# Designing an antibody Fv against a CheW-like domain

The target is a CheW-like domain-containing protein from Bradymonadaceae.

Target sequence: MELDVIRTRFGPLELAIELHEVSSVLDYGEGQGITLIDPAPRLGLRPLGGGHVGYVEPEFGPPLGIKIGEVHGFEKWTPANILSLPDWIANYLPDVLKGACGSDEKGEIVWLLDLRKLTEQG

Starting Fv: VH: QVHLVQSGSELKKPGASVKVSCKASGYTIADYLMKWVRQAPGQGLEWMGWIYPPLDTTAYAQGFTGRFVFSLDTSVDTAFLEISSLKTEDTGIYYCATNVKSDSSSSSGKSNLKSVWGRGTLVTVSS VL: QSVLTQPPSASGTPGQSVNISCSGSSSNVNNIFTYWYQQLPGTAPKLLIYRNIKRPSGVPDRFSGSKSDTSASLAISGLRSEDEADYYCATLNVKDNVWLFGGGTKLTVL

Here is the predicted structure of the unmutated complex.
Amino acid sequence: MELDVIRTRFGPLELAIELHEVSSVLDYGEGQGITLIDPAPRLGLRPLGGGHVGYVEPEFGPPLGIKIGEVHGFEKWTPANILSLPDWIANYLPDVLKGACGSDEKGEIVWLLDLRKLTEQG
Amino acid sequence: QVHLVQSGSELKKPGASVKVSCKASGYTIADYLMKWVRQAPGQGLEWMGWIYPPLDTTAYAQGFTGRFVFSLDTSVDTAFLEISSLKTEDTGIYYCATNVKSDSSSSSGKSNLKSVWGRGTLVTVSS
Amino acid sequence: QSVLTQPPSASGTPGQSVNISCSGSSSNVNNIFTYWYQQLPGTAPKLLIYRNIKRPSGVPDRFSGSKSDTSASLAISGLRSEDEADYYCATLNVKDNVWLFGGGTKLTVL
Repeated sequence: MELDVIRTRFGPLELAIELHEVSSVLDYGEGQGITLIDPAPRLGLRPLGGGHVGYVEPEFGPPLGIKIGEVHGFEKWTPANILSLPDWIANYLPDVLKGACGSDEKGEIVWLLDLRKLTEQG
Repeated sequence: QVHLVQSGSELKKPGASVKVSCKASGYTIADYLMKWVRQAPGQGLEWMGWIYPPLDTTAYAQGFTGRFVFSLDTSVDTAFLEISSLKTEDTGIYYCATNVKSDSSSSSGKSNLKSVWGRGTLVTVSS
Repeated sequence: QSVLTQPPSASGTPGQSVNISCSGSSSNVNNIFTYWYQQLPGTAPKLLIYRNIKRPSGVPDRFSGSKSDTSASLAISGLRSEDEADYYCATLNVKDNVWLFGGGTKLTVL
């Protein structure tokens, strides 16, 4: 099974966001009247000052804008690309991360953001 | 065992007000989106808007931004729709609806959406 | 002021498949999700399909959704007499952040 992802630079992190979870991508200043969610605190980071916003339609909440950092590409991931993390490592990750790809071109881990965890209450 | 119980039918004159209740059971109303839908007699469905307690946000569709107010009383898990200055064109059935998780944490890795609707409240506005 | 266009009616015989279209759900940027609702006579609506293709708990797999760039479709296979109902598509109206229903399709099972 293939996974289409949006690649972003989110401060010091490389992120991937599942394309099918996002209704549209906006520049940060374009989302008038949309409630914004900033993942940075949940990732242990200071708030970002710019970048793009992913507009999402959650299963259990209203339409929301999620700050996603600077979009720099789109990729297709296969099961071979996705790292299987040991349970003891997975238990220490921020709960808004649900997986990883082994490396980008520079050998950096690319983290898969869990949009459901960002939009869920409880 | 999640369900929404709406208040009974209302007969009103133009200019009056009405408050429709939607009592939730089987889940906590403060954690989920509550949506409202209108259906005039013999007509299609109209989304009216929603109220979302976790972020303290509300949205109203175009045409519902004046005389229609959504509210909650979380102490009794009840949502309300209030319509003021009733007009004859407000006649219709008013539904509340929500989507909840059909499974909590007990079945890790499976999260199913369960769609729950009230049976509707008929509001009739007649001279 | 988006408008979702559905055929006003559709029909089929038991055991056949039918498709109900929904057009006008396009976006310049990406996909706006399409939702499908069933309303049996005298009852509240029921969500059949959400986020283009997903089924809520309790909806049988003979109901399926699909979406292209400009339109969506609800497919009902193995048609049964109890499927006779009104069917509505819906999408988000980004102008007010509330969903918008199509005009509905009355399905008759002959």

Every structure and binding outcome described here is computed, not measured.

## CDR-L3 and the surface around Tyr55

Trial 1 puts threonine in place of H:Met34 and glycine in place of L:Asn97 (H: and L: mark the antibody's chains, each numbered sequentially; unprefixed residues are the target's). Following these changes, the Fv is predicted to bind more strongly. Position H:34 has no consistent contact either way, while L:97 gives up a hydrogen bond to Tyr55 and only grazes Gly33, Ile34 and Pro63. The contacts don't explain the gain. Both changes enter the template, the best design so far.

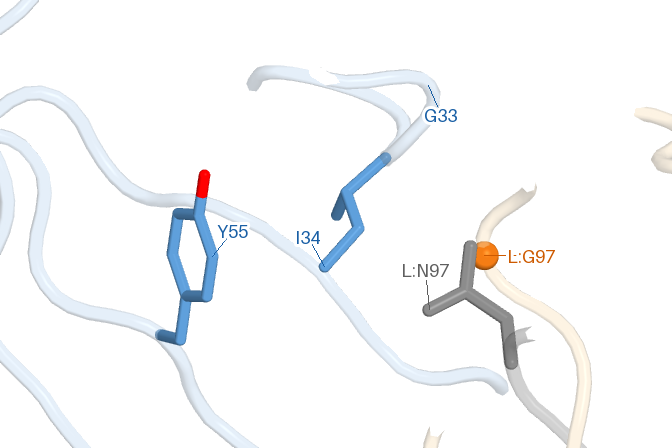
Glycine in place of L:Asn97 near Gly33, Ile34 and Tyr55, with the old side chain gray, the new one orange and target residues blue. These views use one predicted model apiece and draw its polar contacts as dashes; the text goes by what most predictions agree on, which may be fewer bonds.

Trial 2 introduces arginine in place of H:Asn99, L:Lys54 and L:Leu92, and isoleucine in place of L:Phe33. I expect this to weaken binding greatly. The pose shifts, and although L:Arg92 pairs with Glu57 and H:Arg99 bonds to the Gly61 backbone, L:54 loses its salt bridge to Glu59 and L:33 its backbone hydrogen bond to Glu57. Three long cations may be hard to accommodate together. The template stays.

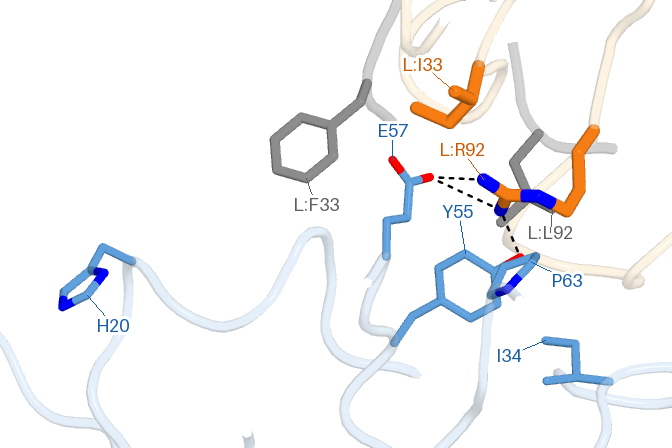
Arginine in place of L:Leu92 and isoleucine in place of L:Phe33, with Ile34, Tyr55, Glu57 and Pro63.

## CDR-H2 and the region of CDR-L2

Trial 3 tries isoleucine in place of H:Pro54 and proline in place of L:Arg51. Relative to the template, the predicted association is far weaker, and no reliable pose emerges. Both original residues make only glancing contacts, L:Arg51 with an acidic patch of Glu21, Glu57 and Glu59. Moving prolines in and out may distort the loops.

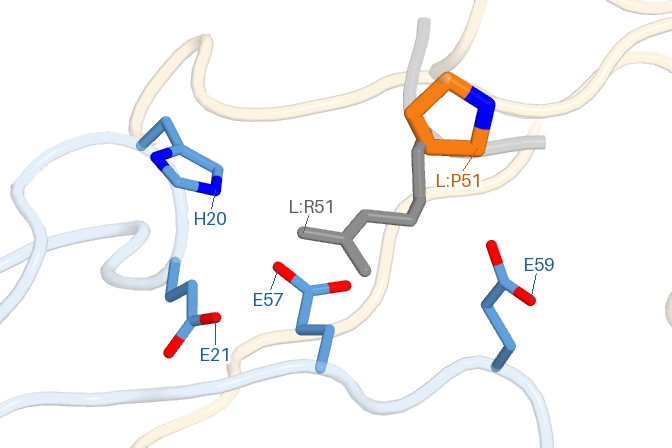
Proline in place of L:Arg51, laid onto the template's pose beside His20, Glu21, Glu57 and Glu59.

When it comes to trial 4, arginine in place of H:Tyr52 and phenylalanine in place of L:Tyr50, predicted binding gets much worse. The variant cannot be placed with confidence. In the template, L:Tyr50 rests against Glu59, and H:Tyr52 covers Gly61 and Pro62 while hydrogen bonding to the Thr119 backbone. A flexible, charged arginine probably imitates that ring poorly.

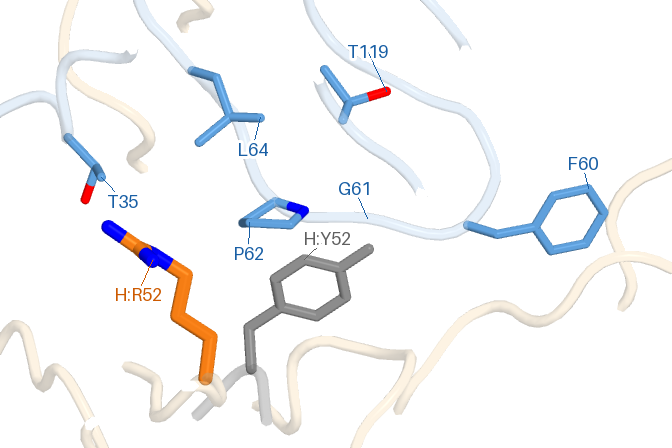
Arginine in place of H:Tyr52, laid onto the template's pose near Gly61, Pro62 and Thr119.

Trial 5 has serine in place of H:Tyr52, histidine in place of L:Tyr50, asparagine in place of L:Arg51 and tyrosine in place of L:Gly97. In silico, these should lower affinity. The Fv docks differently, with L:Asn51 against Leu93 and Pro94, L:Tyr97 against Ile89, and neither H:52 nor L:50 engaged. Losing the two original tyrosines may undermine the earlier site.

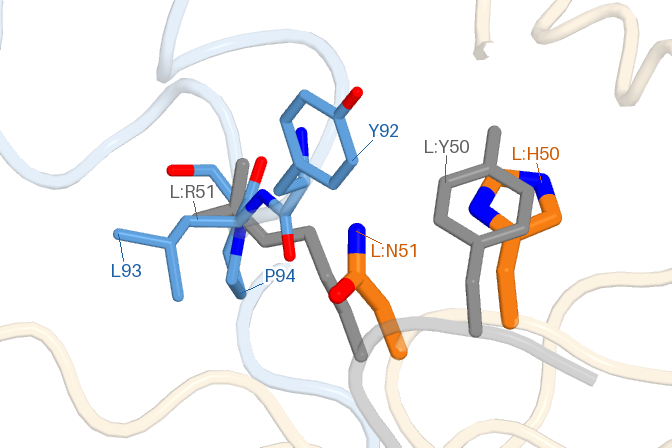
Asparagine in place of L:Arg51 and histidine in place of L:Tyr50 near Tyr92, Leu93 and Pro94, with the template laid onto the new pose.

Trial 6 uses isoleucine in place of H:Tyr52, valine in place of L:Ile32, methionine in place of L:Tyr50 and glutamine in place of L:Gly97. Predicted affinity stands far below the template's. The pose is again different: H:Ile52 and L:Gln97 meet Trp88, while L:32 and L:50 find no lasting partner. These last three trials all replace the same two tyrosines, so they cannot tell us which matters more.

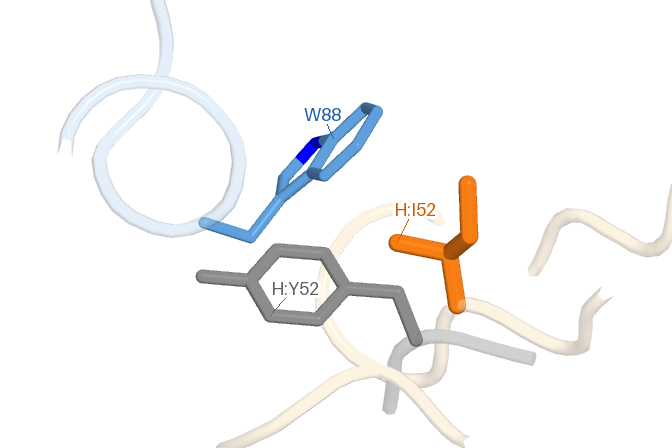
Isoleucine in place of H:Tyr52 beside Trp88, with the template laid onto the new pose.

Following trial 7, tyrosine in place of H:Leu55 and glutamate in place of L:Ile32, the Fv is predicted to bind far more weakly. The larger ring adds Pro62 to leucine's contact with Leu64, but the pose shifts, breaking the bonds from H:Tyr52 to Thr119 and L:Lys54 to Glu59. The new glutamate also lands where isoleucine brushed Glu57, so both crowding and charge repulsion are plausible. Nothing from trials 3 to 7 is kept.

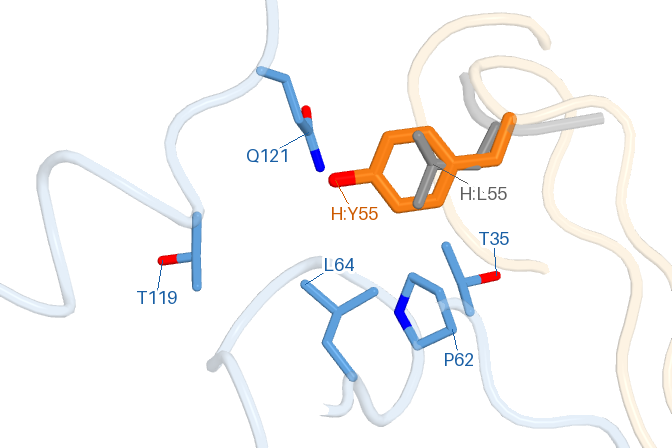
Tyrosine in place of H:Leu55 near Pro62, Leu64 and Thr119, with the template laid onto the new pose.

## The CDR3 loops and their neighbours

Trial 8 places proline at H:Asn99 and methionine at H:Leu113. My expectation is much weaker binding, as the prediction settles on no dependable pose. In the template, the leucine lies against Glu59 and Phe60, which the asparagine just reaches. Proline may bend the base of CDR-H3 unfavorably, though methionine could contribute too.

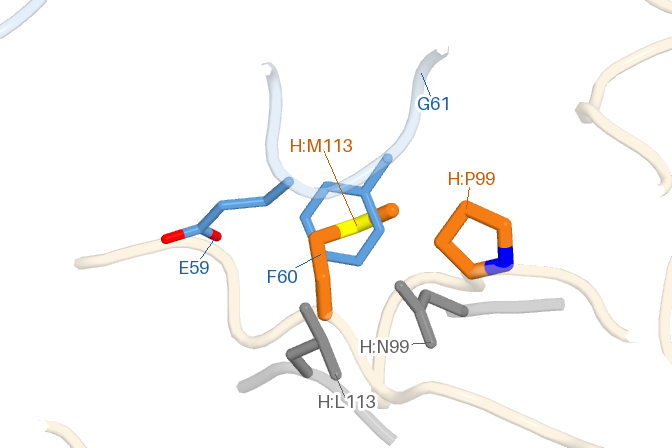
Methionine in place of H:Leu113 and proline in place of H:Asn99, laid onto the template's pose by Glu59, Phe60 and Gly61.

Trial 9, isoleucine in place of L:Val94 and threonine in place of L:Lys95, leaves the predicted association about level with the template's. L:94 loses its contact with Ile34 but keeps Tyr55 and a main-chain hydrogen bond to Gly33, which needs no particular side chain. L:95 remains peripheral. The template is retained.

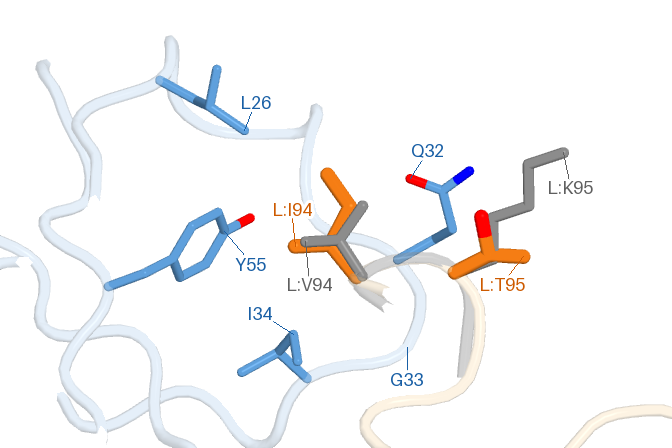
Isoleucine in place of L:Val94 and threonine in place of L:Lys95, with Gln32, Gly33, Ile34 and Tyr55.

With trial 10, tryptophan in place of H:Tyr52, isoleucine in place of H:Leu113, proline in place of L:Tyr35 and asparagine in place of L:Gly97, modelled binding gets far worse. Tryptophan still covers Gly61 and Pro62 but lacks the bond to Thr119. H:Ile113 keeps leucine's partners, and L:Asn97 bonds to the Pro63 backbone. Proline, however, cannot supply L:Tyr35's hydrogen bond to Glu57, and the Glu59 salt bridge disappears. The lost polar anchors probably outweigh the new contacts, and the changes are dropped.

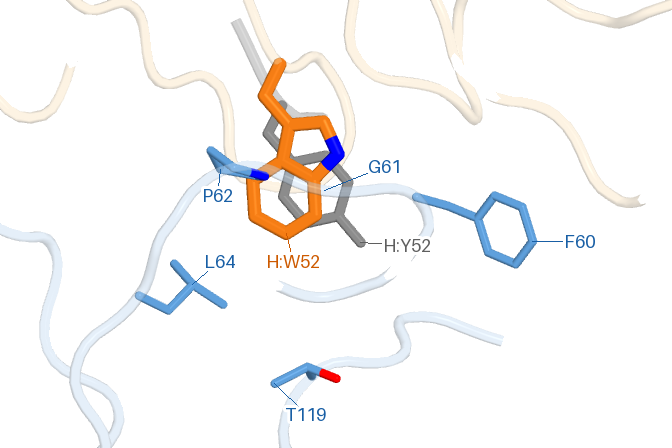
Tryptophan in place of H:Tyr52, with Gly61, Pro62, Leu64 and Thr119.

Trial 11 combines isoleucine in place of H:Leu33, lysine in place of L:Tyr50, phenylalanine in place of L:Val94 and tyrosine in place of L:Trp99. In silico, affinity should hardly change. L:Lys50 forms a salt bridge with Glu59 as L:Lys54 loses its own, and L:Tyr99 adds a hydrogen bond to Glu57. L:Phe94 reaches Leu26 but gives up Gly33 and Tyr55, and H:Ile33 loses Gly61. Gains and losses seem to cancel, and L:Tyr50 appears replaceable in this setting. The template stays.

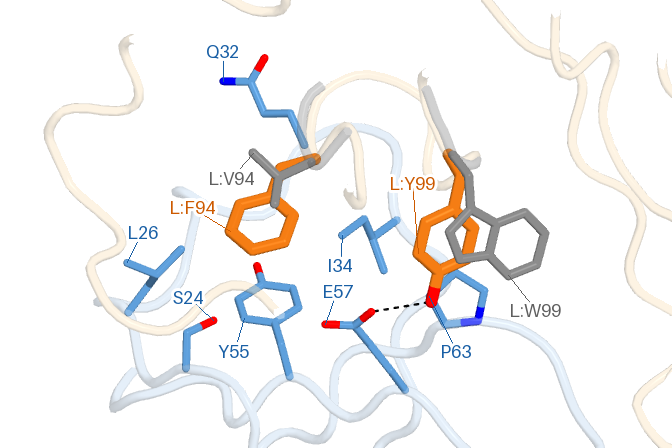
Phenylalanine in place of L:Val94 and tyrosine in place of L:Trp99, with Leu26, Ile34, Tyr55, Glu57 and Pro63.

## CDR-L1 and the rim around Glu120

Trial 12 brings valine in place of H:Leu33, arginine in place of both H:Lys101 and L:Ile32, and tyrosine in place of L:Trp99. Predicted affinity stands above the template's. H:Lys101 sat near the like-charged Arg116; arginine keeps its contact with Phe60 and pairs with Glu120. L:Arg32 turns a marginal contact into hydrogen bonds with the backbone of Leu19, Val22 and Ser23. L:Tyr99 again bonds to Glu57, and H:Val33 preserves the packing on Gly61 and Pro62. The added polar contacts probably help, though no change is isolated. All four join the template.

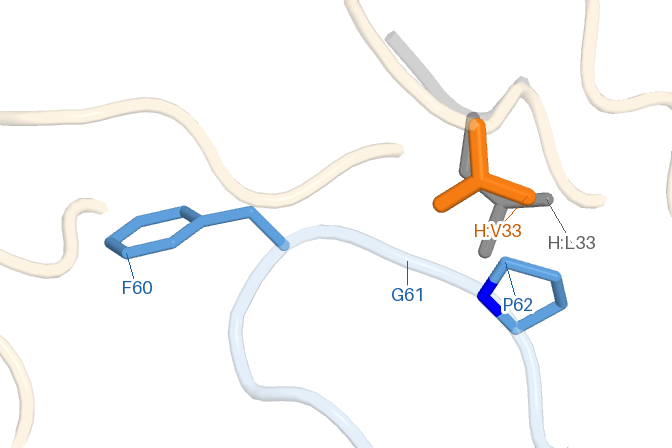
Valine in place of H:Leu33, with Phe60, Gly61 and Pro62.

Following trial 13, alanine in place of H:Pro54 and asparagine in place of L:Arg32, the Fv is expected to bind more weakly. Alanine settles against Gln121, which proline only skimmed. Asparagine bonds to Ser23 and Glu57 but seems too short to reach Leu19 and Val22, and H:Asn99 loses a hydrogen bond to the Glu59 backbone. This fits a role for the arginine's reach, though alanine may also loosen CDR-H2.

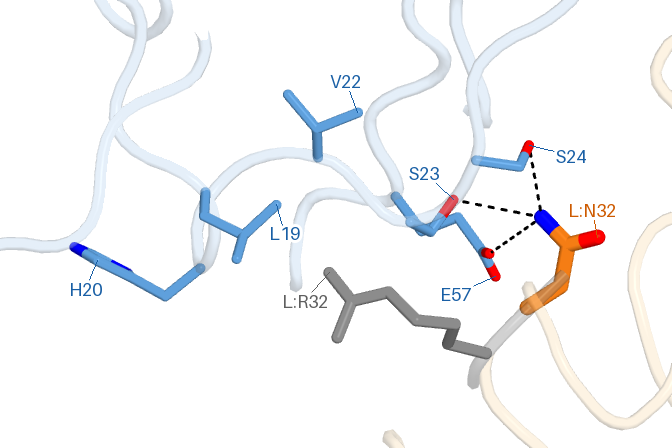
Asparagine in place of L:Arg32, with Leu19, Val22, Ser23 and Glu57.

Trial 14 puts alanine in place of H:Leu55 and proline in place of L:Arg51. I expect a large loss of binding, with no trustworthy pose. In the current template, the leucine nestles among Ile37, Thr119 and Gln121, and the arginine forms a salt bridge with Glu21. Alanine is probably too small for the first job, and proline has no charge for the second.

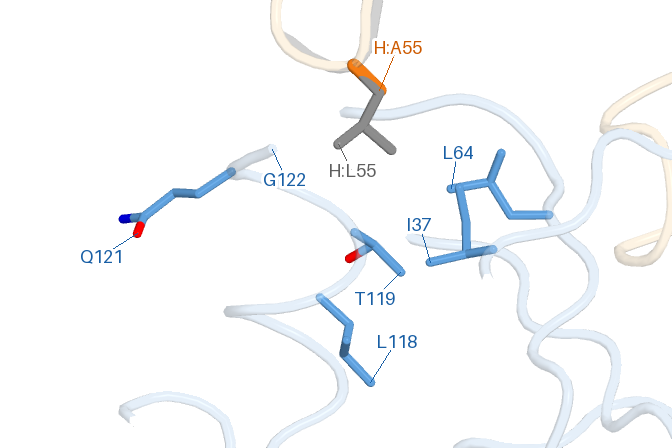
Alanine in place of H:Leu55, laid onto the template's pose near Ile37, Thr119 and Gln121.

Trial 15 has aspartate in place of H:Leu55, tyrosine in place of H:Arg101, glutamine in place of L:Arg32 and proline in place of L:Asp96. Relative to the template, the computed association is far weaker, again without a credible pose. L:Asp96 scarcely meets Gly33, but the other changes remove the Glu120 salt bridge and the arginine that reaches Leu19 and Val22, and put a charge beside Ile37. Any of them could matter. Nothing from trials 13 to 15 is kept.

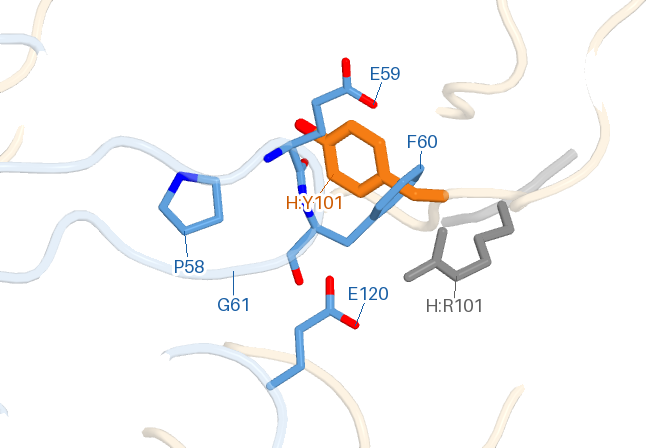
Tyrosine in place of H:Arg101, laid onto the template's pose near Phe60 and Glu120.

## The interface as a whole

The best design is that of trial 12, which also carries both changes from trial 1. It has a confidently modelled interface and is predicted to bind far better than the starting Fv.

Final Fv: VH: QVHLVQSGSELKKPGASVKVSCKASGYTIADYVTKWVRQAPGQGLEWMGWIYPPLDTTAYAQGFTGRFVFSLDTSVDTAFLEISSLKTEDTGIYYCATNVRSDSSSSSGKSNLKSVWGRGTLVTVSS VL: QSVLTQPPSASGTPGQSVNISCSGSSSNVNNRFTYWYQQLPGTAPKLLIYRNIKRPSGVPDRFSGSKSDTSASLAISGLRSEDEADYYCATLNVKDGVYLFGGGTKLTVL

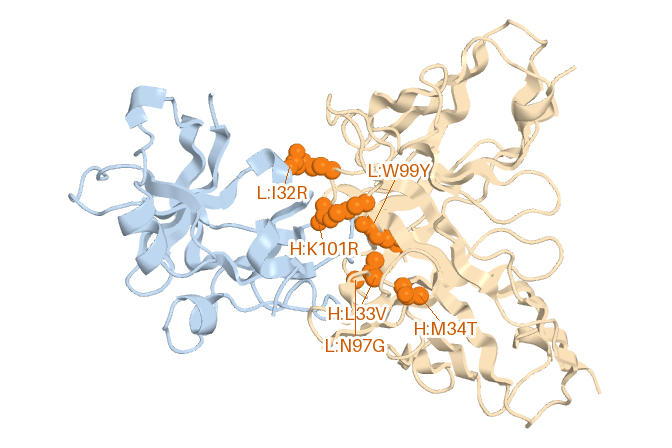
The final complex, with the target pale blue, the binder pale orange and side chains that differ from the start as orange spheres.

The predictions favor a binder that wraps the target's loop from Glu57 to Pro63. Its nonpolar stretch, Phe60 to Pro63, suits aromatic and aliphatic side chains: H:Tyr32, H:Val33, H:Trp50, H:Tyr52, H:Leu113 and L:Leu92. On the flanks, a mid-sized hydrophobe at H:55 meets Ile37, and valine or isoleucine at L:94 meets Tyr55.

Around that core, the models favor well-placed donors and positive charges. Tyrosines at L:35 and L:99 bond to Glu57, and H:Tyr52 bonds to the Thr119 backbone. L:Arg51, L:Lys54 and H:Arg101 pair with Glu21, Glu59 and Glu120 respectively, while L:Arg32 reaches the backbone at Leu19, Val22 and Ser23.

They disfavor new prolines in the binding loops, replacing H:Tyr52 or H:Leu55, acidic residues at H:55 or L:32, and extra arginines that accompany a shifted pose. Since every trial bundles changes, these preferences are inferences from combinations.